Engineer: The target is a DUF2147 domain-containing protein from Pseudomonadota: MVGDTIMTMARITTVVAGMLAVAAGASAAQANLRPGAPAVIGRWANPRGTLAVQTGRCADGALCGQIVWASPQARAEARGAGLPDLVGTQLLRGYRRNKSGAWEGKVFVPDMGRTFSSRIHQSSPATLTITGCVVGTFLCKSQTWHRVA

The starting minibinder is: SKEKMKKHFKDLVFNAEYMSKDFDKEIKKELKEAYKSGNYGSPKVKKLFKKALKIVKDYLDKN

Predicted starting complex, target first:
């Protein structure tokens, strides 16, 4: 009745939108204002503030992102659902910059166990819009992730 | 193209299993049959595709 739907949709993923818990609000003045840092490289919190992803370069100069923090509740819920530990998960995979300046790659959705086509657009020094599409490049949802470092 | 449609139906079969409450049994069965058959051009399969996309879209708009 209650648990599986809540676990699947609300807790540990995603590119699906929700109102952001304010965990990242206090960090708006942090290192993300340093000149010279690659703008898309950083540590980013999801809208709910339950995950933090560190972006960086991976094979062949692609952009990737690994979960480096998850809330204790999110980690417990992942364990209860039989999922691997969220920390260490390669959430963002193989993004390459296109001619329009956006990044195209794949996002891994842990509770679905699959990757989906995805785009990343940095809308400000402190915000990263991540879009995931569940049927080919159709039926997409976007989330705004906020820099925490 | 046939390759693109095969991938779309594979995605729809997965989505229908994941969103089991939003897809009735018959639609899930029809999606699996269409994926296996590879016949994506028939009017019935095209209608099934559009119906399935609407169900997924409605799910995403709610969640």
């Amino acid at each position: 009745m209650v648990g599986d739907t809540i676990m699947t949709m609300a807790r540990i993923t995603t590119v699906v939108a929700g109102m952001l818990a304010v965990a990242a609000g206090a960090s708006a003045a942090q290192a993300n204002l340093r000149p010279g840092a690659p703008a898309v490289i950083g540590r980013w919190a999801n809208p709910r503030g339950t995950l933090a992803v560190q972006t960086g370069r991976c094979a062949d100069g692609a952009l990737c992102g690994q979960i480096v923090w998850a809330s204790p509740q999110a980690r417990a819920e992942a364990r209860g659902a039989g999922l691997p530990d969220l920390v260490g998960t390669q959430l963002l995979r193989g993004y390459r910059r296109n001619k329009s300046g956006a990044w195209e790659g794949k996002v891994f959705v842990p509770d679905m166990g699959r990757t989906f086509s995805s785009r990343i657009h940095q809308s400000s020094p402190a915000t990263l819009t991540i879009t995931g599409c569940v049927v080919g490049t159709f039926l997409c949802k976007s989330q705004t992730w906020h820099r925490v470092a | 193209s046939k390759e693109k449609m095969k991938k779309h139906f594979k995605d729809l079969v997965f989505n229908a299993e994941y969103m089991s409450k939003d897809f009735d049994k018959e639609i899930k069965k029809e999606l699996k049959e269409a994926y296996k058959s590879g016949n994506y051009g028939s009017p019935k399969v095209k209608k099934l595709f559009k119906k399935a996309l609407k169900i997924v879209k409605d799910y995403l708009d709610k969640n």

Analyst: All structures and effects of sequence changes here are computed predictions, not measurements.

Engineer: The first step is L12Y, in the binder's first helix, where leucine rests against target V135. Is the variant predicted to bind better or worse than the start?

Analyst: Far worse, so the start remains the baseline. No reliable pose emerges, but the larger, more polar tyrosine may not fit beside V135.

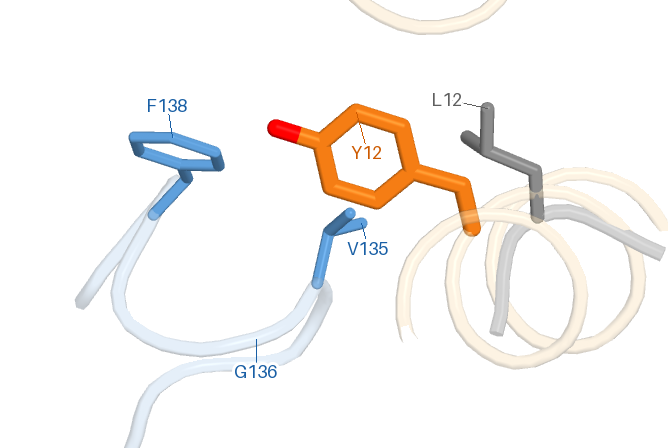
L12Y laid onto the earlier pose, with the old side chain gray, the new one orange, and target V135, G136 and F138 blue. In every panel, a dashed line is a polar contact in that particular model; some don't hold up in repeat predictions, and the text doesn't count them.

Engineer: Binder L60, in the third helix, touches target L139 and K141, and its backbone hydrogen-bonds to K141. Is predicted binding gained or reduced with L60E?

Analyst: Greatly reduced, with no dependable pose. Placing a charge against hydrophobic L139 may cost more than any attraction to K141 repays.

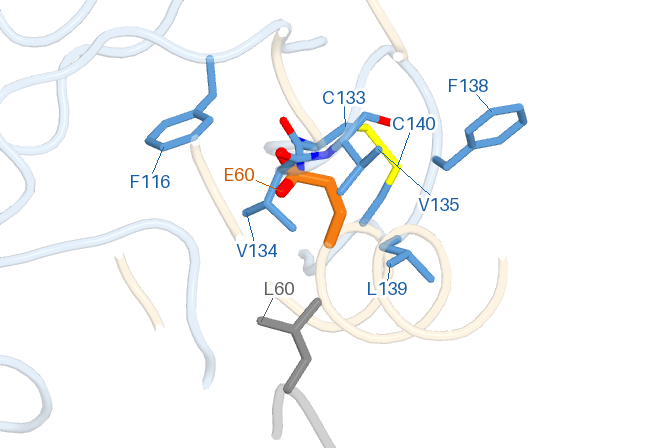
L60E laid onto the earlier pose, near target V134, V135, F138 and L139.

Engineer: Binder V45, in the third helix, has no lasting target contact. Is V45A an improvement or a regression in modelled binding?

Analyst: Neither; it performs on par, and valine stays. Alanine also makes no lasting contact, which probably explains the tolerance. Elsewhere, binder K7 comes near the similarly charged target K106.

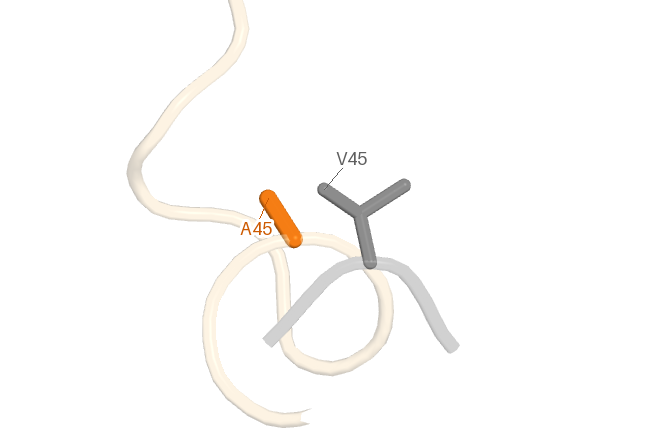
V45A, with no target residue close enough to draw.

Engineer: Binder H8, in the first helix, lies against target V135 and F138. Classify predicted binding with H8F as increased, decreased or unchanged.

Analyst: Essentially unchanged, so histidine stays. Phenylalanine keeps both contacts and adds target G136, while binder K7 again approaches target K106. A more hydrophobic ring seems to offer little here.

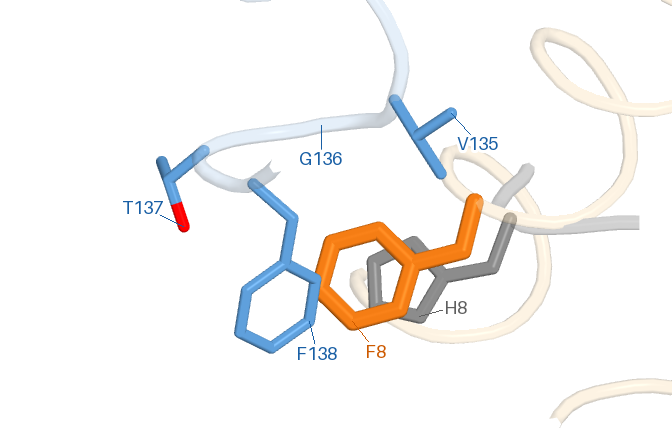
H8F beside target V135, G136, T137 and F138.

Engineer: Consider L53Y in the third helix, where leucine touches target V135 and L139. Does it raise, lower or preserve expected binding?

Analyst: It preserves it, and the baseline stands. Tyrosine keeps L139 but loses V135, suggesting that this position need not reach V135.

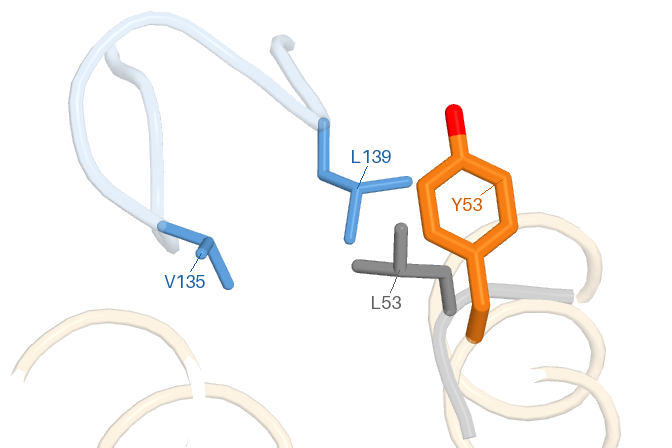
L53Y with target V135 and L139.

Engineer: With L53K replacing that same leucine, is the design predicted to bind more tightly or more loosely?

Analyst: More tightly, and this becomes the baseline. The pose shifts, lysine lies along target F138 and L139, and binder K57 leaves L139. Lysine's flexible hydrocarbon stem may cover these hydrophobic residues while its charged tip stays in water.

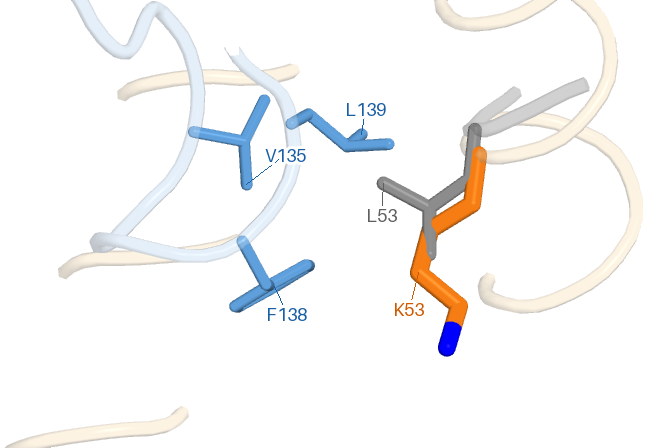
L53K with target V135, F138 and L139.

Engineer: Binder Y59, in the third helix, touches target M9 in the starting design but has no steady partner in this baseline. Would Y59E bind better or worse?

Analyst: Far worse in the prediction, so tyrosine stays. There is no reliable pose, and direct contacts don't explain the loss. The ring might support the binder's own fold.

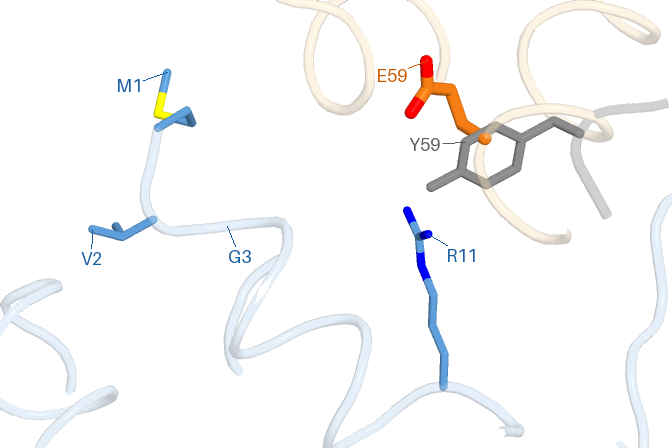
Y59E with target M1, V2, G3 and R11.

Engineer: This step pairs H8A and N15L in the first helix. H8 touches target V135 and F138, while N15 touches target V134 and hydrogen-bonds to its backbone. Is computed binding gained or reduced?

Analyst: Gained, and both changes join the baseline. In a shifted pose, alanine keeps histidine's partners, and leucine gives up the hydrogen bond but nestles against target M112 and V134. Binder K4 and M5 reach target F138, and binder D11 reaches V134. Binder L60 loses its contact with target L139 and its hydrogen bond to target K141. Leucine may suit the hydrophobic patch and alanine may make room, but neither can be credited alone.

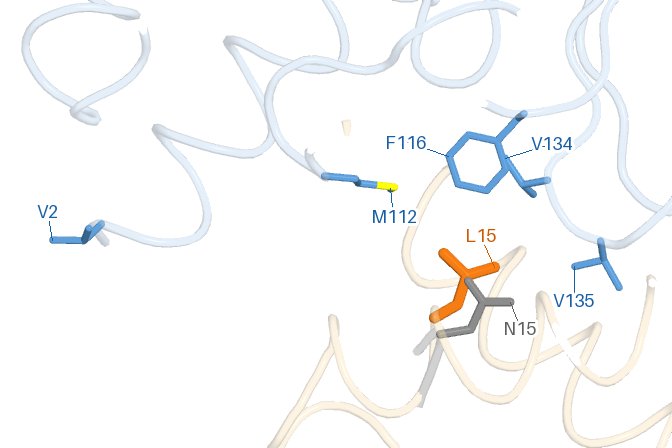
N15L among target M112, F116, V134 and V135.

Engineer: Binder K7, in the first helix, sits near target K106 and R114, both also positive. Is K7A a predicted improvement or regression?

Analyst: An improvement, and it is carried forward. Alanine only grazes target G136. Binder D11 gains contact with target F116, while binder Y18 loses a hydrogen bond to target D111. Relief of charge repulsion is the likely benefit.

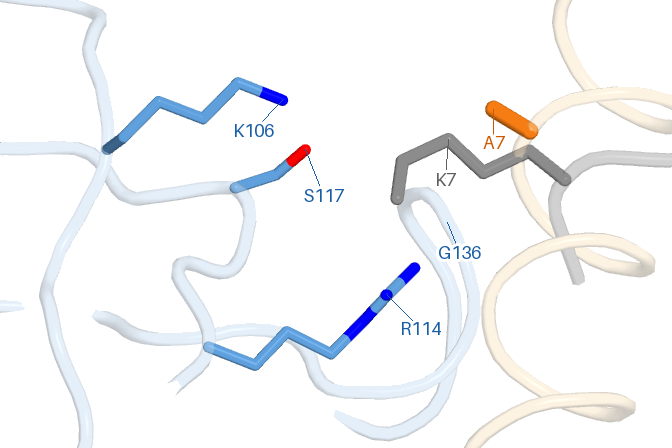
K7A with target K106, R114, S117 and G136.

Engineer: Binder D11, in the first helix, forms a salt bridge with target R114. It also touches target F116, V134 and V135 and hydrogen-bonds to the G136 backbone. How would you classify the effect of D11Y?

Analyst: Predicted binding is sharply decreased, so aspartate stays. Tyrosine keeps F116 and V134 and bonds to the backbone of target T115, but loses the salt bridge and the G136 bond. The pose shifts, taking binder L12 and F49 off V135, although binder Y18 regains its bond to target D111. Both lost charge and added bulk probably hurt.

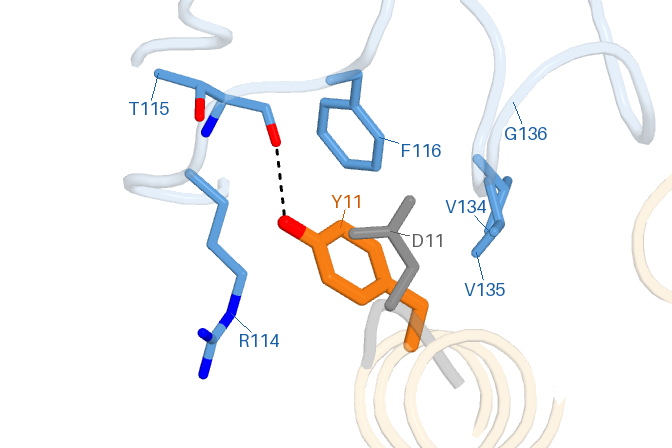
D11Y with target R114, T115, F116, V134, V135 and G136.

Engineer: Consider D11S with L15F, replacing that aspartate and the leucine against target M112 and V134. Does the pair raise, lower or preserve modelled binding?

Analyst: It lowers it greatly, and neither is kept. Serine hydrogen-bonds to the V134 backbone but loses aspartate's other contacts, while phenylalanine adds target F116. The missing salt bridge is a plausible cause, though this step cannot separate the changes.

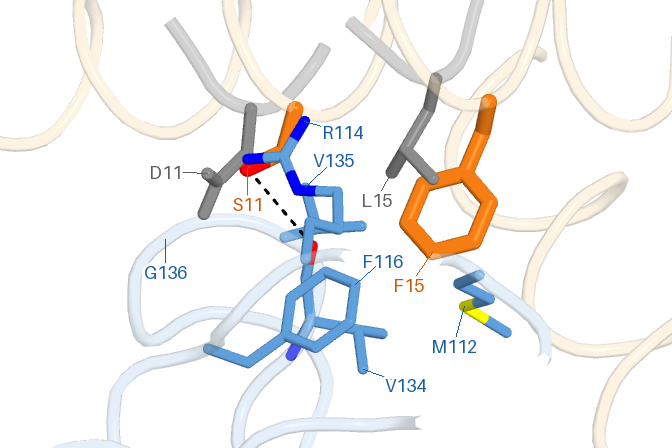
D11S and L15F with target M112, R114, F116 and V134.

Engineer: Binder D22, in a loop, and E30, in the second helix, make no steady target contact. With D22Y and E30D, is binding expected to be tighter or looser?

Analyst: Neither; it is about the same, and the baseline holds. The new residues don't engage the target either, which is probably why little changes.

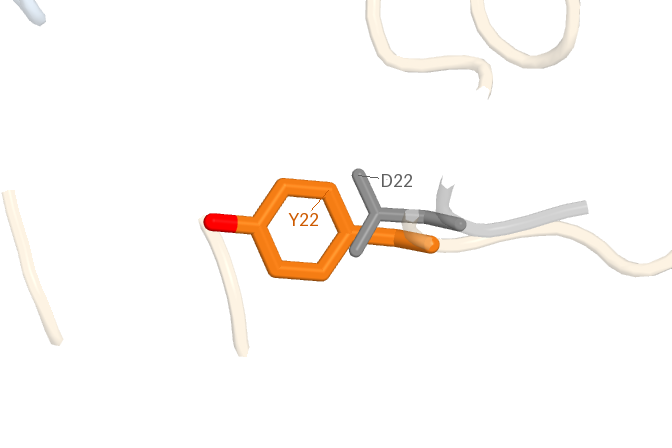
D22Y, with no target residue near enough to show.

Engineer: Binder Y18, in the first helix, leans on target M112. Would Y18A bind better or worse than the baseline?

Analyst: Far worse, by prediction, so tyrosine stays. Alanine has no lasting target contact, and the pose shifts. The ring likely braces the binder against the methionine, across a gap that a methyl group cannot span.

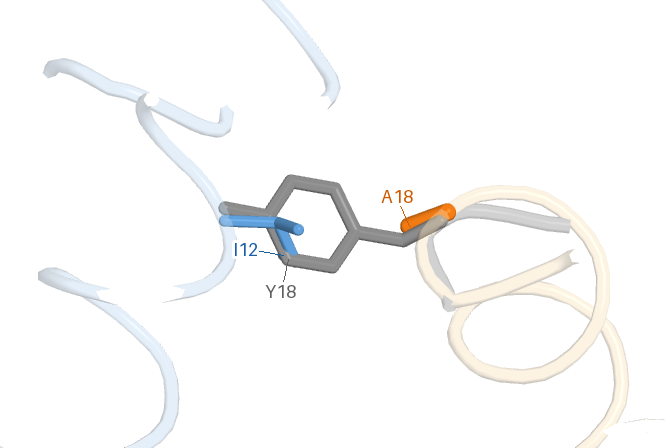
Y18A, with the old binder laid onto the new pose and target I12 shown.

Engineer: Binder L15 touches target M112 and V134. Is predicted binding gained or reduced with L15F alone?

Analyst: Reduced, so leucine stays. The ring keeps both partners and adds target F116, but binder D11 loses V134 while gaining a hydrogen bond to the backbone of target V135. Phenylalanine may crowd its neighbour. The loss is smaller than with D11S included, suggesting that serine does harm of its own.

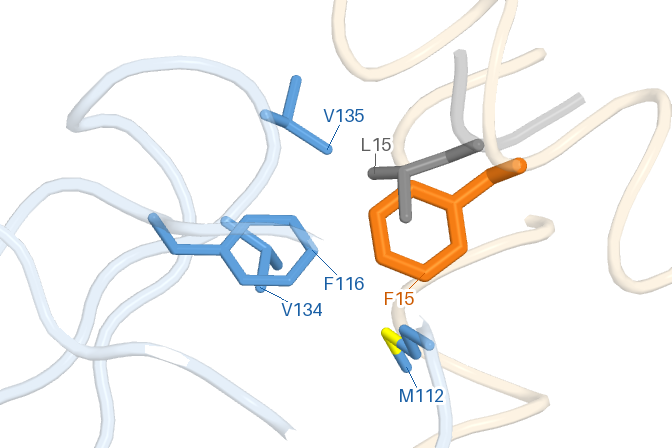
L15F with target M112, F116, V134 and V135.

Engineer: Binder K4, in the first helix, just brushes target T137, and binder F49, in the third, covers target V135 and F138. Is K4H with F49H an improvement or a regression?

Analyst: A large predicted regression, and both are dropped. H4 only grazes F138, while H49 keeps F138 but loses V135. Binder D11 and L15 both leave target V134, though D11 gains a bond to the V135 backbone. A smaller, polar ring at 49 probably covers the hydrophobic loop poorly, but K4H may contribute.

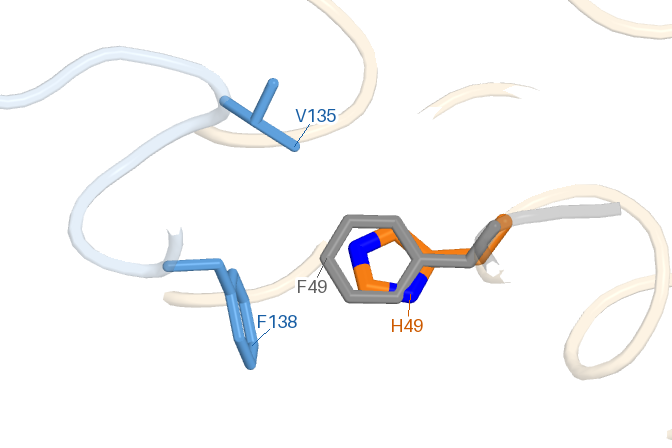
F49H beside target V135 and F138.

Engineer: D11E lengthens the aspartate that pairs with target R114 and contacts target F116 and V134 through G136. Is computed binding increased, decreased or unchanged?

Analyst: Strongly decreased, so aspartate remains. Glutamate touches F116 and V135 and bonds to the V135 and G136 backbones, yet loses V134 and the salt bridge. The charge is the same, so side-chain length appears to matter.

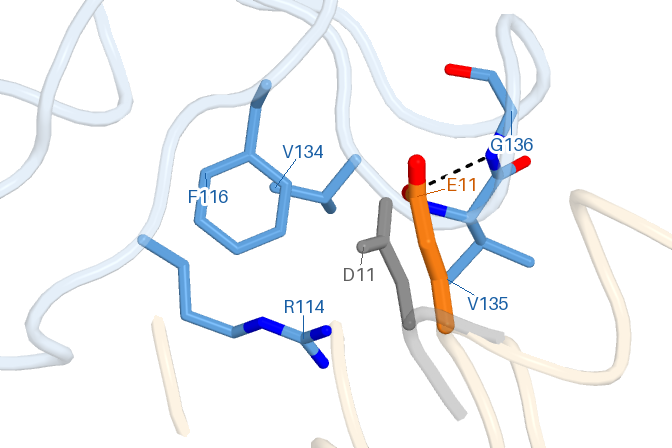
D11E with target R114, F116, V134, V135 and G136.

Engineer: Consider K10G with K29E. Binder K10, in the first helix, skims target R114, while binder K29, in the second, has no steady partner. Do they raise, lower or preserve predicted binding?

Analyst: They preserve it, and the baseline stands. Glycine still only skims R114, and glutamate makes no lasting contact. Both positions seem peripheral.

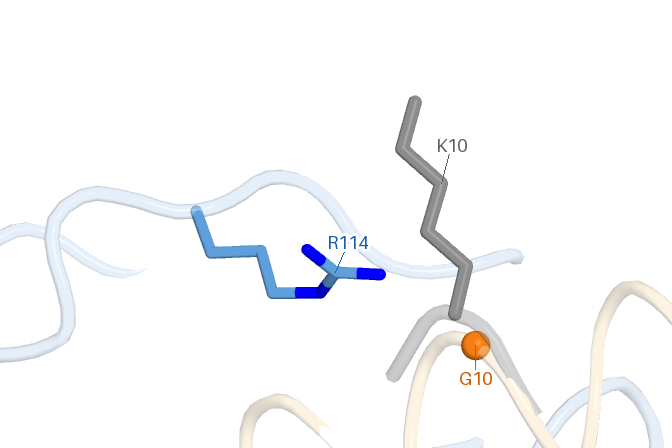
K10G near target R114.

Engineer: Which design is best overall?

Analyst: The one carrying K7A, H8A, N15L and L53K. It has a confidently modelled interface and is predicted to bind far better than the start: SKEKMKAAFKDLVFLAEYMSKDFDKEIKKELKEAYKSGNYGSPKVKKLFKKAKKIVKDYLDKN

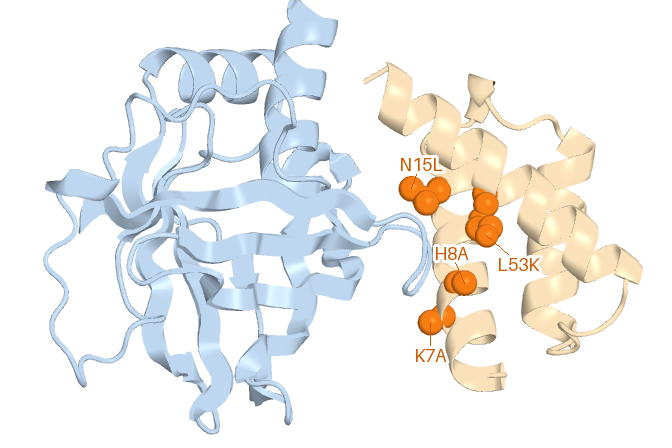
The final complex, with the target pale blue, the binder pale orange, and side chains that differ from the start as orange spheres.

Engineer: What does this target want from a binder?

Analyst: The predictions favor a short acidic side chain surrounded by hydrophobic contacts. Binder D11 pairs with target R114 and bonds to the backbone of target G136. Binder F14, L15 and Y18 cover target M112. Binder M5, A8, L12 and F49 meet the target loop around V135 and F138, while the stems of binder K53 and K57, along with V56, meet target L139.

On the binder, they also favor a small neutral residue at 7, near the target's positive charges, and keeping Y59 and L60, although neither holds a steady target contact in the final pose. They disfavor replacing D11, even with glutamate, swapping the leucines at 12 or 15 for aromatic rings, trimming Y18, and putting glutamate at 59 or 60. A polar ring at 49 is probably unfavorable too.